# Editing an antibody against a dehydrogenase domain protein

The target was a D-isomer specific 2-hydroxyacid dehydrogenase catalytic domain-containing protein.

Target sequence: MTKILANDGISNSGIAALETAGFEVLTTKVAQEQLTNFINENNIRALLVRSATKVPKEVINACPNLKLIGRGGVGMDNIDVAYAKEKGLYVINTPAASSESVAELVFAHLFSGVR

Starting antibody Fv, numbered sequentially along each chain: VH: QVQLQESGAELVRPGASVKLSCKASGYTSTNFVINWVKQRPGQGLEWIGNINIGDGRTNYNQKFKDKATLTVDKSSNTAYIQLSSPTSEDSAVYYCTRRIDYITYWGQGTTLTVSA VL: DIQLTQSPALMSASPGEKVTMTCSASSSVGNVYWYQQKPRSSPKPWIYLTSNLESGVPARFSGSGSGTSYSLTISSMEAEDAATYYCQQISGSGLTFGGGTKLELK

The two are predicted to dock like this:
Amino acid sequence: MTKILANDGISNSGIAALETAGFEVLTTKVAQEQLTNFINENNIRALLVRSATKVPKEVINACPNLKLIGRGGVGMDNIDVAYAKEKGLYVINTPAASSESVAELVFAHLFSGVR
Amino acid sequence: QVQLQESGAELVRPGASVKLSCKASGYTSTNFVINWVKQRPGQGLEWIGNINIGDGRTNYNQKFKDKATLTVDKSSNTAYIQLSSPTSEDSAVYYCTRRIDYITYWGQGTTLTVSA
Amino acid sequence: DIQLTQSPALMSASPGEKVTMTCSASSSVGNVYWYQQKPRSSPKPWIYLTSNLESGVPARFSGSGSGTSYSLTISSMEAEDAATYYCQQISGSGLTFGGGTKLELK
Repeated sequence: MTKILANDGISNSGIAALETAGFEVLTTKVAQEQLTNFINENNIRALLVRSATKVPKEVINACPNLKLIGRGGVGMDNIDVAYAKEKGLYVINTPAASSESVAELVFAHLFSGVR
Repeated sequence: QVQLQESGAELVRPGASVKLSCKASGYTSTNFVINWVKQRPGQGLEWIGNINIGDGRTNYNQKFKDKATLTVDKSSNTAYIQLSSPTSEDSAVYYCTRRIDYITYWGQGTTLTVSA
Repeated sequence: DIQLTQSPALMSASPGEKVTMTCSASSSVGNVYWYQQKPRSSPKPWIYLTSNLESGVPARFSGSGSGTSYSLTISSMEAEDAATYYCQQISGSGLTFGGGTKLELK
């Protein structure tokens, strides 16, 4: 079962939507210094952040199994978006979307064309 | 092999409480959701609600909030649905279903008959 | 609070005919999922993410659509395709099903 880390908090409705979509959701607040170790040790496939967690190229490089970075709220300046896309990661930003819309986008990006 | 094993068919009188079960096997995680779905004879599928096996969090369809109570036994990976004050309208097949990534698994269904 | 409306509720097709059935959403959705159900059996997953066939589903099936309009197509009807087909989408923490299309062999 694909694991998602929501590092900057997520609503109960967001957790429920992701779980109903078929994901395991981890809501541990991981310190920036431990982020890459936690992602790799837990085989995290998608990382959901707000403004507090940084995802620079160094994190992207250190996490070869990470496939998706999601940014809740406005802006993506904490994420090296160009580098993530260059490395084949999906990057989504949903400032106006409901928690249900984020779960559907995560699911569609991770599983489109799997067959 | 992921499997959902539902309890056997039930025949009850109106008003007699009934509890149906769904045992999940073939997967090691306890942090997953089981959905319950109702299908009356010759009719479509209705979502009743769901429950997380690991922590017991529930979400209900408002139509069923006063009819159904969802519980779990996390040590056995078993989800339960209890129907309060059954009537003939509750006669149906009850399915449990679980999604793992893009794959959806269905139990075999439990037929409940509420005879007058 | 999204409703899924399937059309037609009942249809017939002869072997070899092309079959198309529809699923309309009351507001835009990202994807729909299709299930096949035969009498006395649980629904079987058939198509996920609008257009991806589940394992073991014959290549004569296809799914398409976006927004509020989705369809399931059988390029050439076979006797084993007679069943009821349901569309579904995930709404928040819950599931939303269409009313079903019953497909009969003519």

All structures and effects on binding were computed rather than measured, and reflect a prediction model's judgement of the interface.

## CDR-H3 and the light chain loops

The first mutant combined heavy Y27→S/I100→L with light V29→Y. Of the old residues, only heavy I100 had a steady contact, with target M1. Predicted affinity fell, so the starting design remained the template. The leucine still lay against target M1 and the new tyrosine only grazed target E104, leaving the loss unexplained.

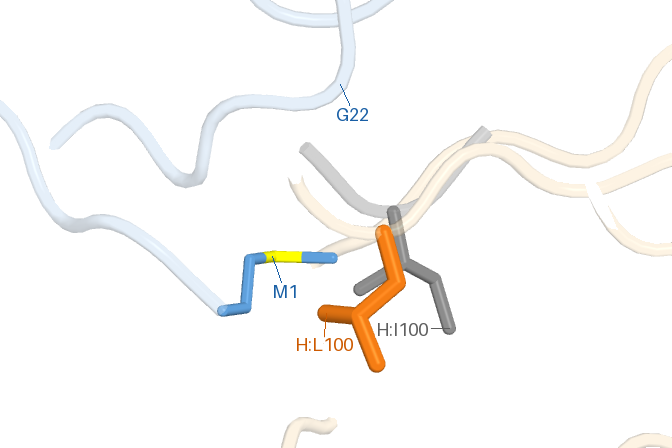
Heavy I100→L beside target M1 and G22, with the old side chain gray, the new one orange and target residues blue. In every panel, a dashed line is a polar contact in that particular model; a bond that most other predictions lack is treated as absent in the text.

Light S91→A/S93→I changed CDR-L3, where S91 brushed target E100 and S93 had no steady partner. This mutant outperformed the template in silico and replaced it. Light I93 settled against target S13 and A16 and made a backbone hydrogen bond to T20, while light A91 made only glancing contacts. Heavy N31 also gained a hydrogen bond to target E24. Covering small helix residues with a hydrophobic side chain probably helped, although the edits were not tested separately.

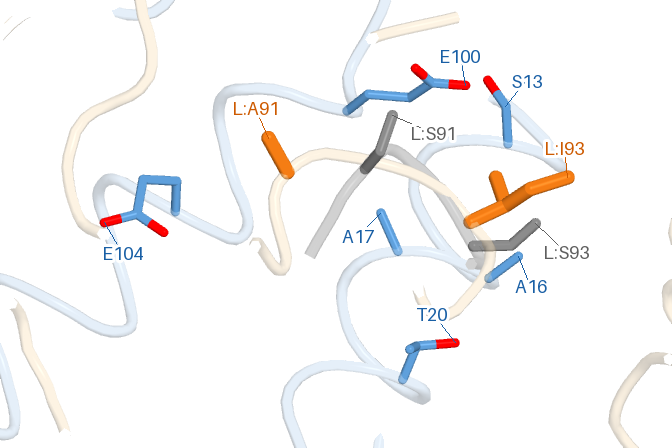
Light S91→A/S93→I with target S13, A16, A17, T20, E100 and E104.

## CDR-H1 and the aromatic patch

In heavy S29→R/Y102→I, the CDR-H1 serine had hydrogen-bonded to target E24, and the CDR-H3 tyrosine had covered target F107, F111 and V114. The pair was expected to reduce affinity and was dropped. The arginine formed a salt bridge with target E24 but sat near the positive K3, and the isoleucine did not reach V114. Heavy N31 lost its hydrogen bond, and heavy F32 left target M1. Repulsion and thinner packing could both have contributed.

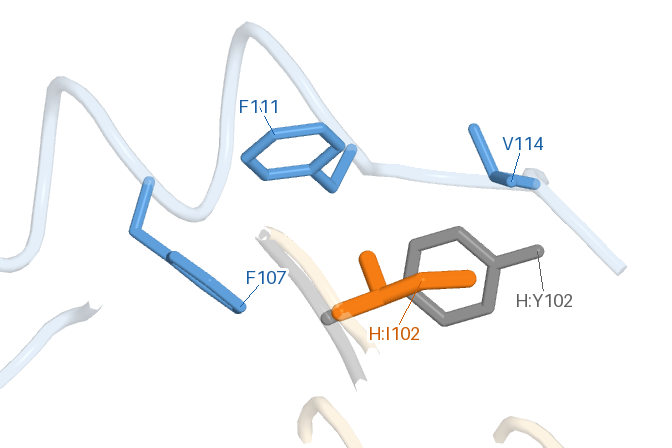
Heavy Y102→I against target F107, F111 and V114.

Heavy S29→N/N35→D replaced the same serine and an asparagine at the fringe of target T20. Predicted affinity fell sharply. The antibody could not be placed with confidence, so any cost from a poorly solvated aspartate remained conjecture.

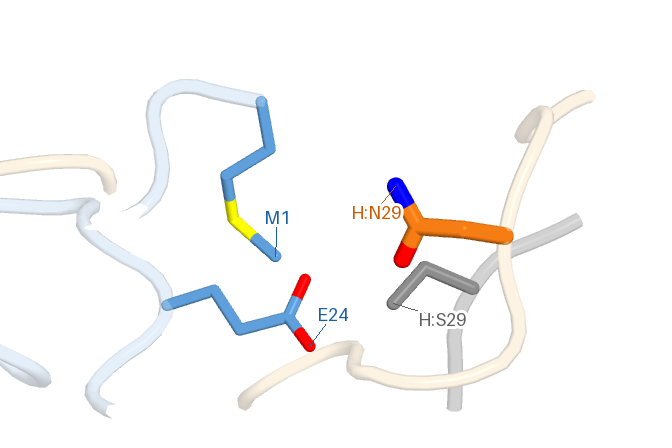
Heavy S29→N laid onto the template's pose, near target M1 and E24.

## CDR-H3 across the target helices

Heavy R99→W came with light G30→L in CDR-L1. The arginine had rested on target A21, G22 and F107, while the glycine scarcely reached E104. Predicted affinity rose, and both edits entered the template. The tryptophan kept target A21 and F107, and the leucine lay against target E104 and L105, with a backbone hydrogen bond to E104. Light I90 also gained contact with that glutamate, though heavy I100, D101 and Y102 each gave up some contact. The added light chain packing plausibly outweighed those losses, but neither edit was isolated.

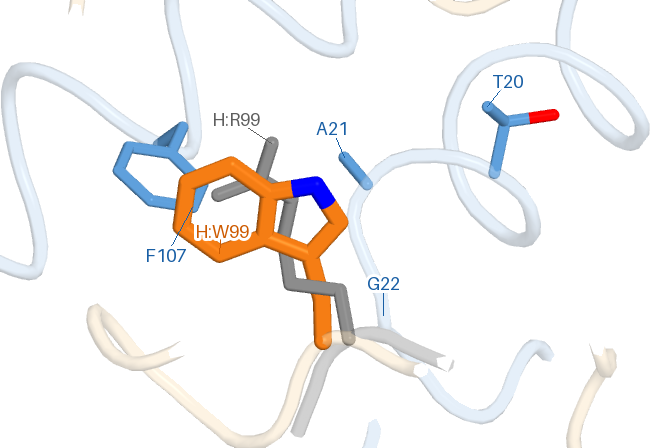
Heavy R99→W among target T20, A21, G22 and F107.

The next mutant was heavy N35→R/D101→E with light G94→F. Heavy D101 had hydrogen-bonded to target T2 and leaned on F111, and the other two residues skimmed target T20. It underperformed badly in silico and gave no reliable complex. Two bulky replacements near target T20 may have crowded the interface.

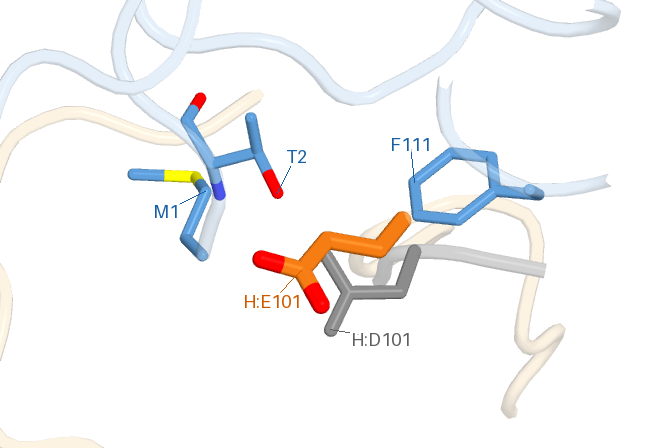
Heavy D101→E superimposed on the template's pose, with target M1, T2 and F111.

Heavy D101→R/Y102→L with light L49→R changed residues that all touched target F111. Heavy Y102 also met target V114, and light L49, in CDR-L2, met target F107 and A108. The combination was expected to reduce affinity greatly. No dependable pose emerged, but arginines seemed a poor match for so hydrophobic a patch, since burying charge is costly.

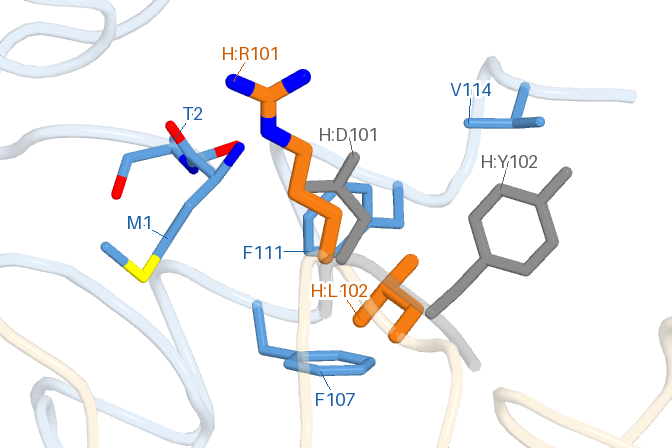
Heavy D101→R/Y102→L laid onto the template's pose, with target M1, T2, F107, F111 and V114.

## Contacts around target E19, T20 and E24

Heavy N31→M removed a hydrogen-bond partner of target E24, and the accompanying light I90→Y enlarged a CDR-L3 residue lying against target E104 and F107. Predicted affinity fell steeply, and the binding geometry became uncertain. The missing polar group or the bulk of the ring could have been responsible.

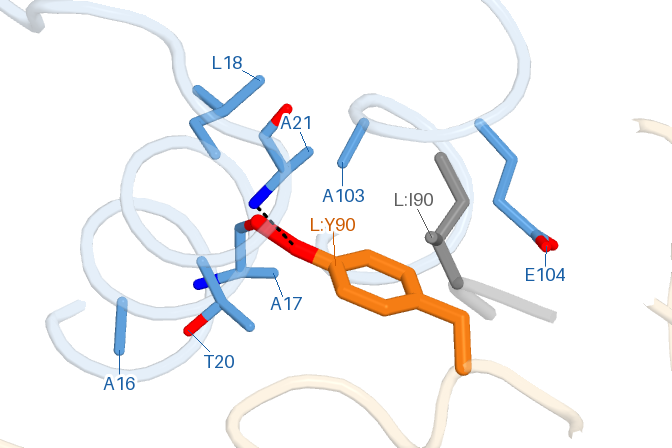
Light I90→Y near target A17, T20, A21, A103 and E104.

Heavy R57→H was paired with light Y48→G. The CDR-H2 arginine had formed a salt bridge with target E19, and the framework tyrosine had brushed target F111, V114 and R115. The mutant underperformed by a wide margin in silico. The histidine hardly reached target E19 and the glycine made no steady contact. Heavy Y27 gained a hydrogen bond to target M1, but heavy S29 lost target E24 and light L49 lost target A108. Losing the charge pair and the tyrosine's support beside light L49 were both likely costs.

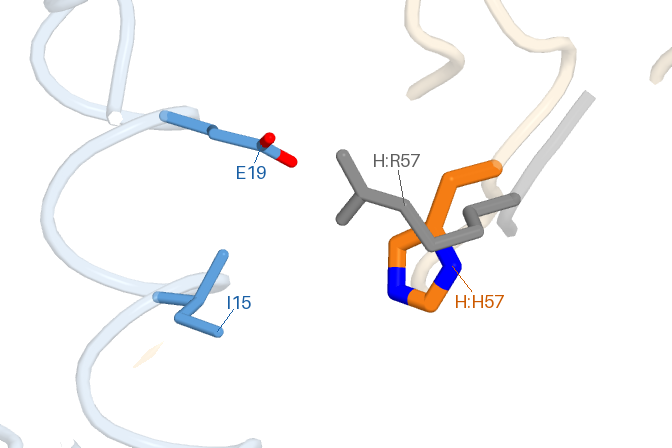
Heavy R57→H beside target I15 and E19.

In heavy N50→M/W99→I, the CDR-H2 asparagine had hydrogen-bonded to target T20, and the tryptophan had covered A21 and F107. A large fall in predicted affinity followed. The methionine made only faint contacts, and the isoleucine touched target A21 and G22 but not F107. Light I93 also lost its bond to target T20, and light I90 its contact with target E104. Stripping the threonine of these polar partners probably mattered.

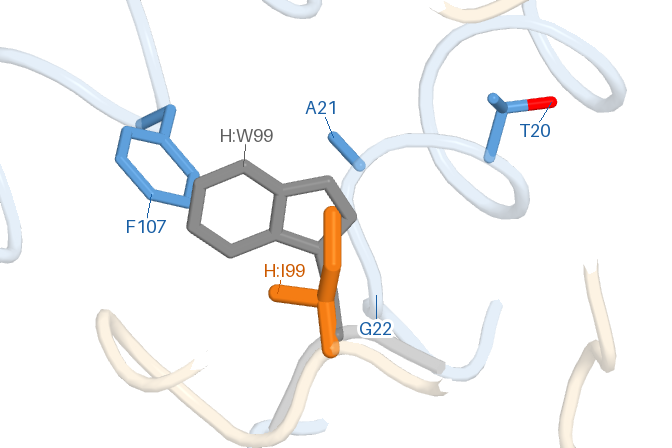
Heavy W99→I with target T20, A21, G22 and F107.

Heavy S29→L/R57→N with light L49→I altered the partners of target E24, E19 and the F107 patch, respectively. These edits were expected to reduce affinity substantially. There was no trustworthy pose to inspect, but a hydroxyl and a positive charge had both been removed, so the leucine isomer could not be singled out.

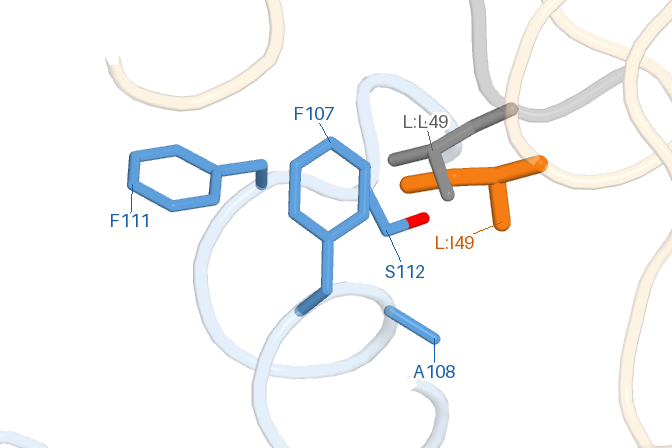
Light L49→I against target F107, A108, F111 and S112.

## The target A21 surface and CDR-L3

Heavy W99→M with light A91→S replaced the ring on target A21 and F107 and an alanine that just reached target E104. In silico, the mutant strongly underperformed. The methionine lay on target T20 and A21, away from F107, and the serine grazed E100. CDR-H3 gained backbone hydrogen bonds to target A21 while CDR-H1 lost contacts with target E24 and M1, suggesting an unfavorable shift of the heavy chain.

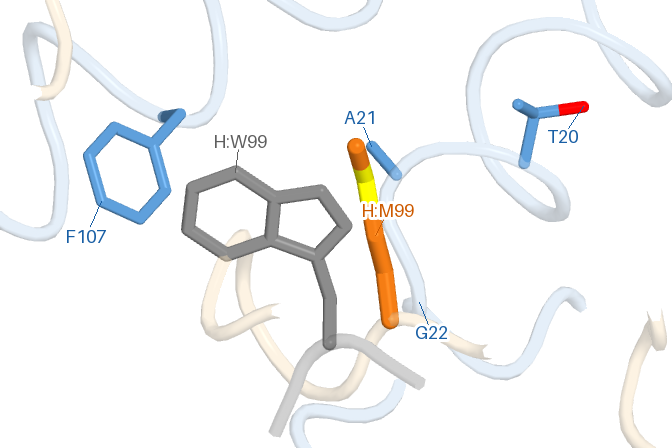
Heavy W99→M near target T20, A21, G22 and F107.

Heavy W99→M/Y102→I combined that methionine with replacement of the tyrosine on target F111 and V114. Predicted affinity fell, though less severely. The methionine again missed target F107, and the isoleucine kept F111 and made a backbone bond to A21 but lost V114. Other contacts shifted in both chains. Reduced aromatic coverage of the hydrophobic patch was a reasonable explanation.

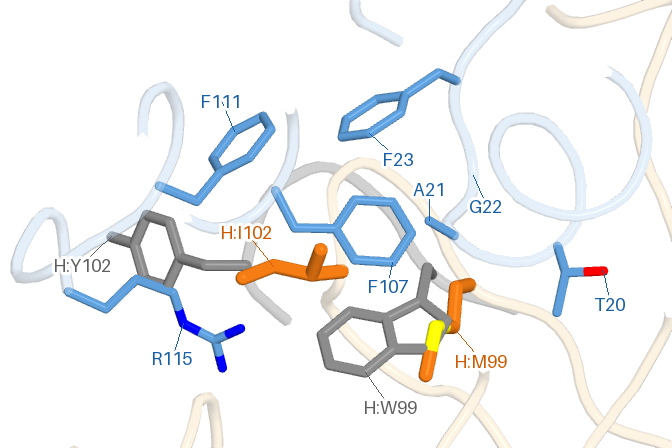
Heavy W99→M/Y102→I with target residues including T20, A21, F107 and F111.

Light S51→D/G92→A involved a CDR-L2 serine with no steady contact and a CDR-L3 glycine that skirted target A17 and E100. The pair underperformed in silico. The aspartate found no partner and the alanine still brushed target A17, so the contacts offered no clear reason.

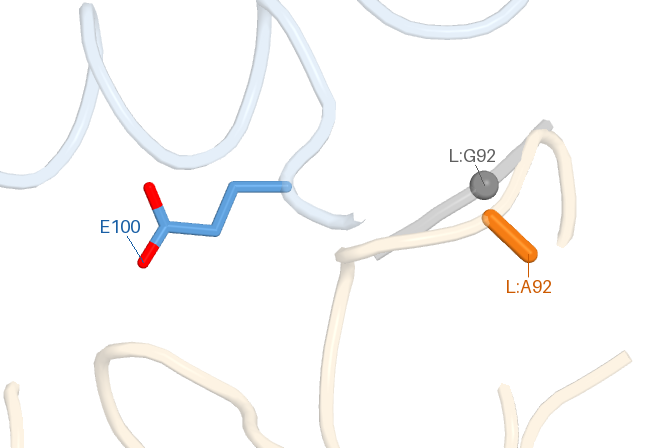
Light G92→A beside target E100.

## CDR-H1 and the target E104 helix

Heavy F32→V/V33→K came with light G94→Y. The heavy residues had rested on target M1 and E19, respectively, and the glycine lay at the edge of T20. Predicted affinity fell far below the template's, with no convincing placement of the antibody. Lysine might have paired with target E19, but crowding or lost packing on M1 may have overridden any benefit.

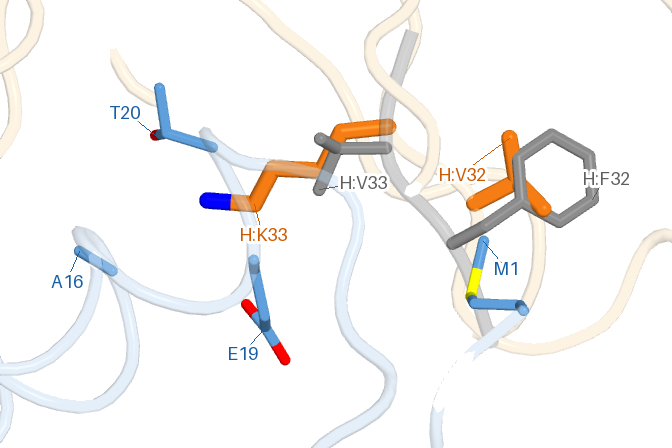
Heavy F32→V/V33→K with target M1, A16, E19 and T20.

Heavy D101→A with light L30→R/L49→N replaced the hydrogen-bond partner of target T2 and two leucines lining the target helix from E104 to F111. The set was expected to reduce affinity sharply. The pose was unreliable, but putting polar groups on that helix face while deleting the aspartate's bond was probably costly.

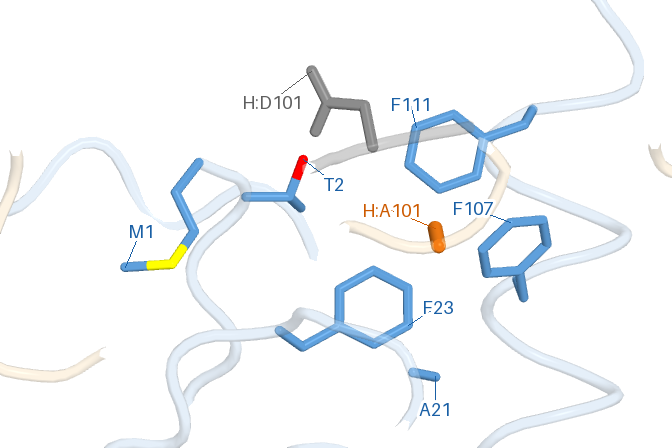
Heavy D101→A overlaid on the template's pose, near target M1, T2, F107 and F111.

## CDR-L3 and the neighboring loops

In light A91→S/I93→P, the alanine had grazed target E104, while the isoleucine had covered target S13, A16 and E100 and made a backbone bond to T20. The mutant underperformed heavily in silico. The serine hydrogen-bonded to target E104, but light L30 lost its own bond there, and the proline kept only a trace of contact with target E100. Proline lacks a backbone NH and restricts loop shape, which may explain the lost grip. Light A91→S, present in two large predicted losses, was also suspect.

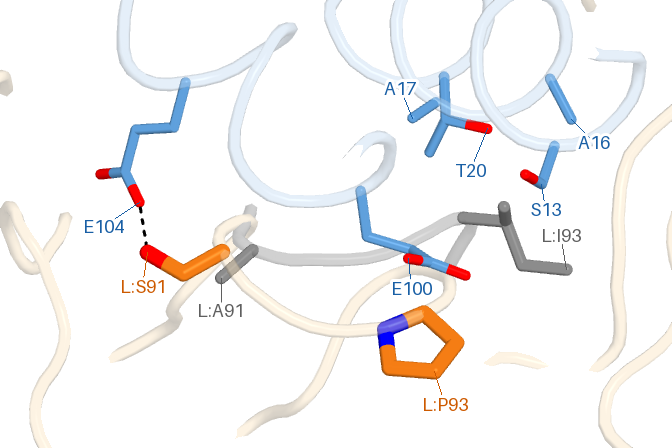
Light A91→S/I93→P among target S13, A16, A17, T20, E100 and E104.

Heavy G54→E/W99→R was combined with light N31→G. Heavy G54 had no steady contact, the tryptophan sat on target A21 and F107, and the asparagine brushed target E104 and A108. The edits were expected to enhance affinity and were all kept. The restored arginine met target A21 and G22, the glutamate had no steady partner, and the new glycine skimmed E104. Heavy Y27 and I100 now engaged target M1. The benefit may have come indirectly, through better seating of the loops, and could not be assigned to one edit.

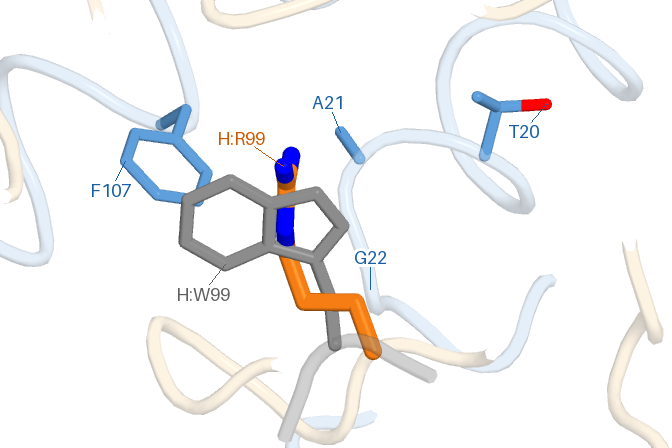
Heavy W99→R with target T20, A21, G22 and F107.

## The whole interface

That mutant was the best overall and far outperformed the starting design in silico. It carried heavy G54→E and light G30→L/N31→G/S91→A/S93→I, with heavy position 99 back to arginine.

Final design: VH: QVQLQESGAELVRPGASVKLSCKASGYTSTNFVINWVKQRPGQGLEWIGNINIEDGRTNYNQKFKDKATLTVDKSSNTAYIQLSSPTSEDSAVYYCTRRIDYITYWGQGTTLTVSA VL: DIQLTQSPALMSASPGEKVTMTCSASSSVLGVYWYQQKPRSSPKPWIYLTSNLESGVPARFSGSGSGTSYSLTISSMEAEDAATYYCQQIAGIGLTFGGGTKLELK

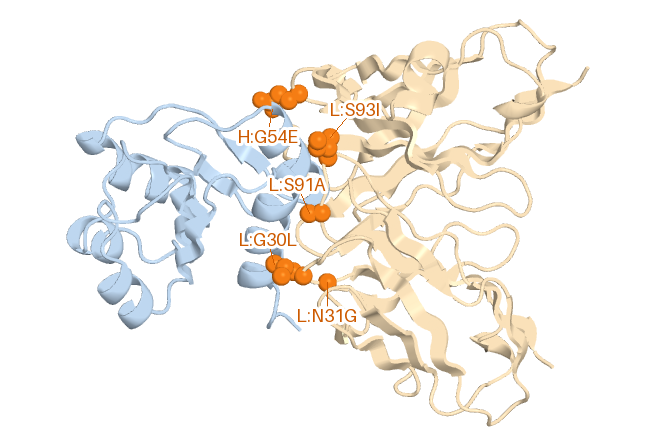
The final complex, with the target pale blue, the antibody pale orange and side chains that differ from the start as orange spheres.

The predictions favored hydrophobic coverage of the target's helices: light I93 on target S13 and A16, light L30, I90 and a small A91 around target E104, and light Y33, light L49 and heavy Y102 on the patch around target F107 and F111. At heavy position 99, beside target A21, arginine and tryptophan each appeared in improved designs, whereas isoleucine and methionine did not.

They also favored keeping the heavy chain's polar anchors: R57 and N52 for target E19, N50 for target T20, S29 for target E24, and D101 for target T2. Because every mutant combined edits, the warnings apply less firmly to any single position. Still, the predictions argued against removing those anchors, placing charged or polar side chains at light 49, trimming heavy Y102, putting proline at light 93, or adding aromatic bulk at light 90 or 94.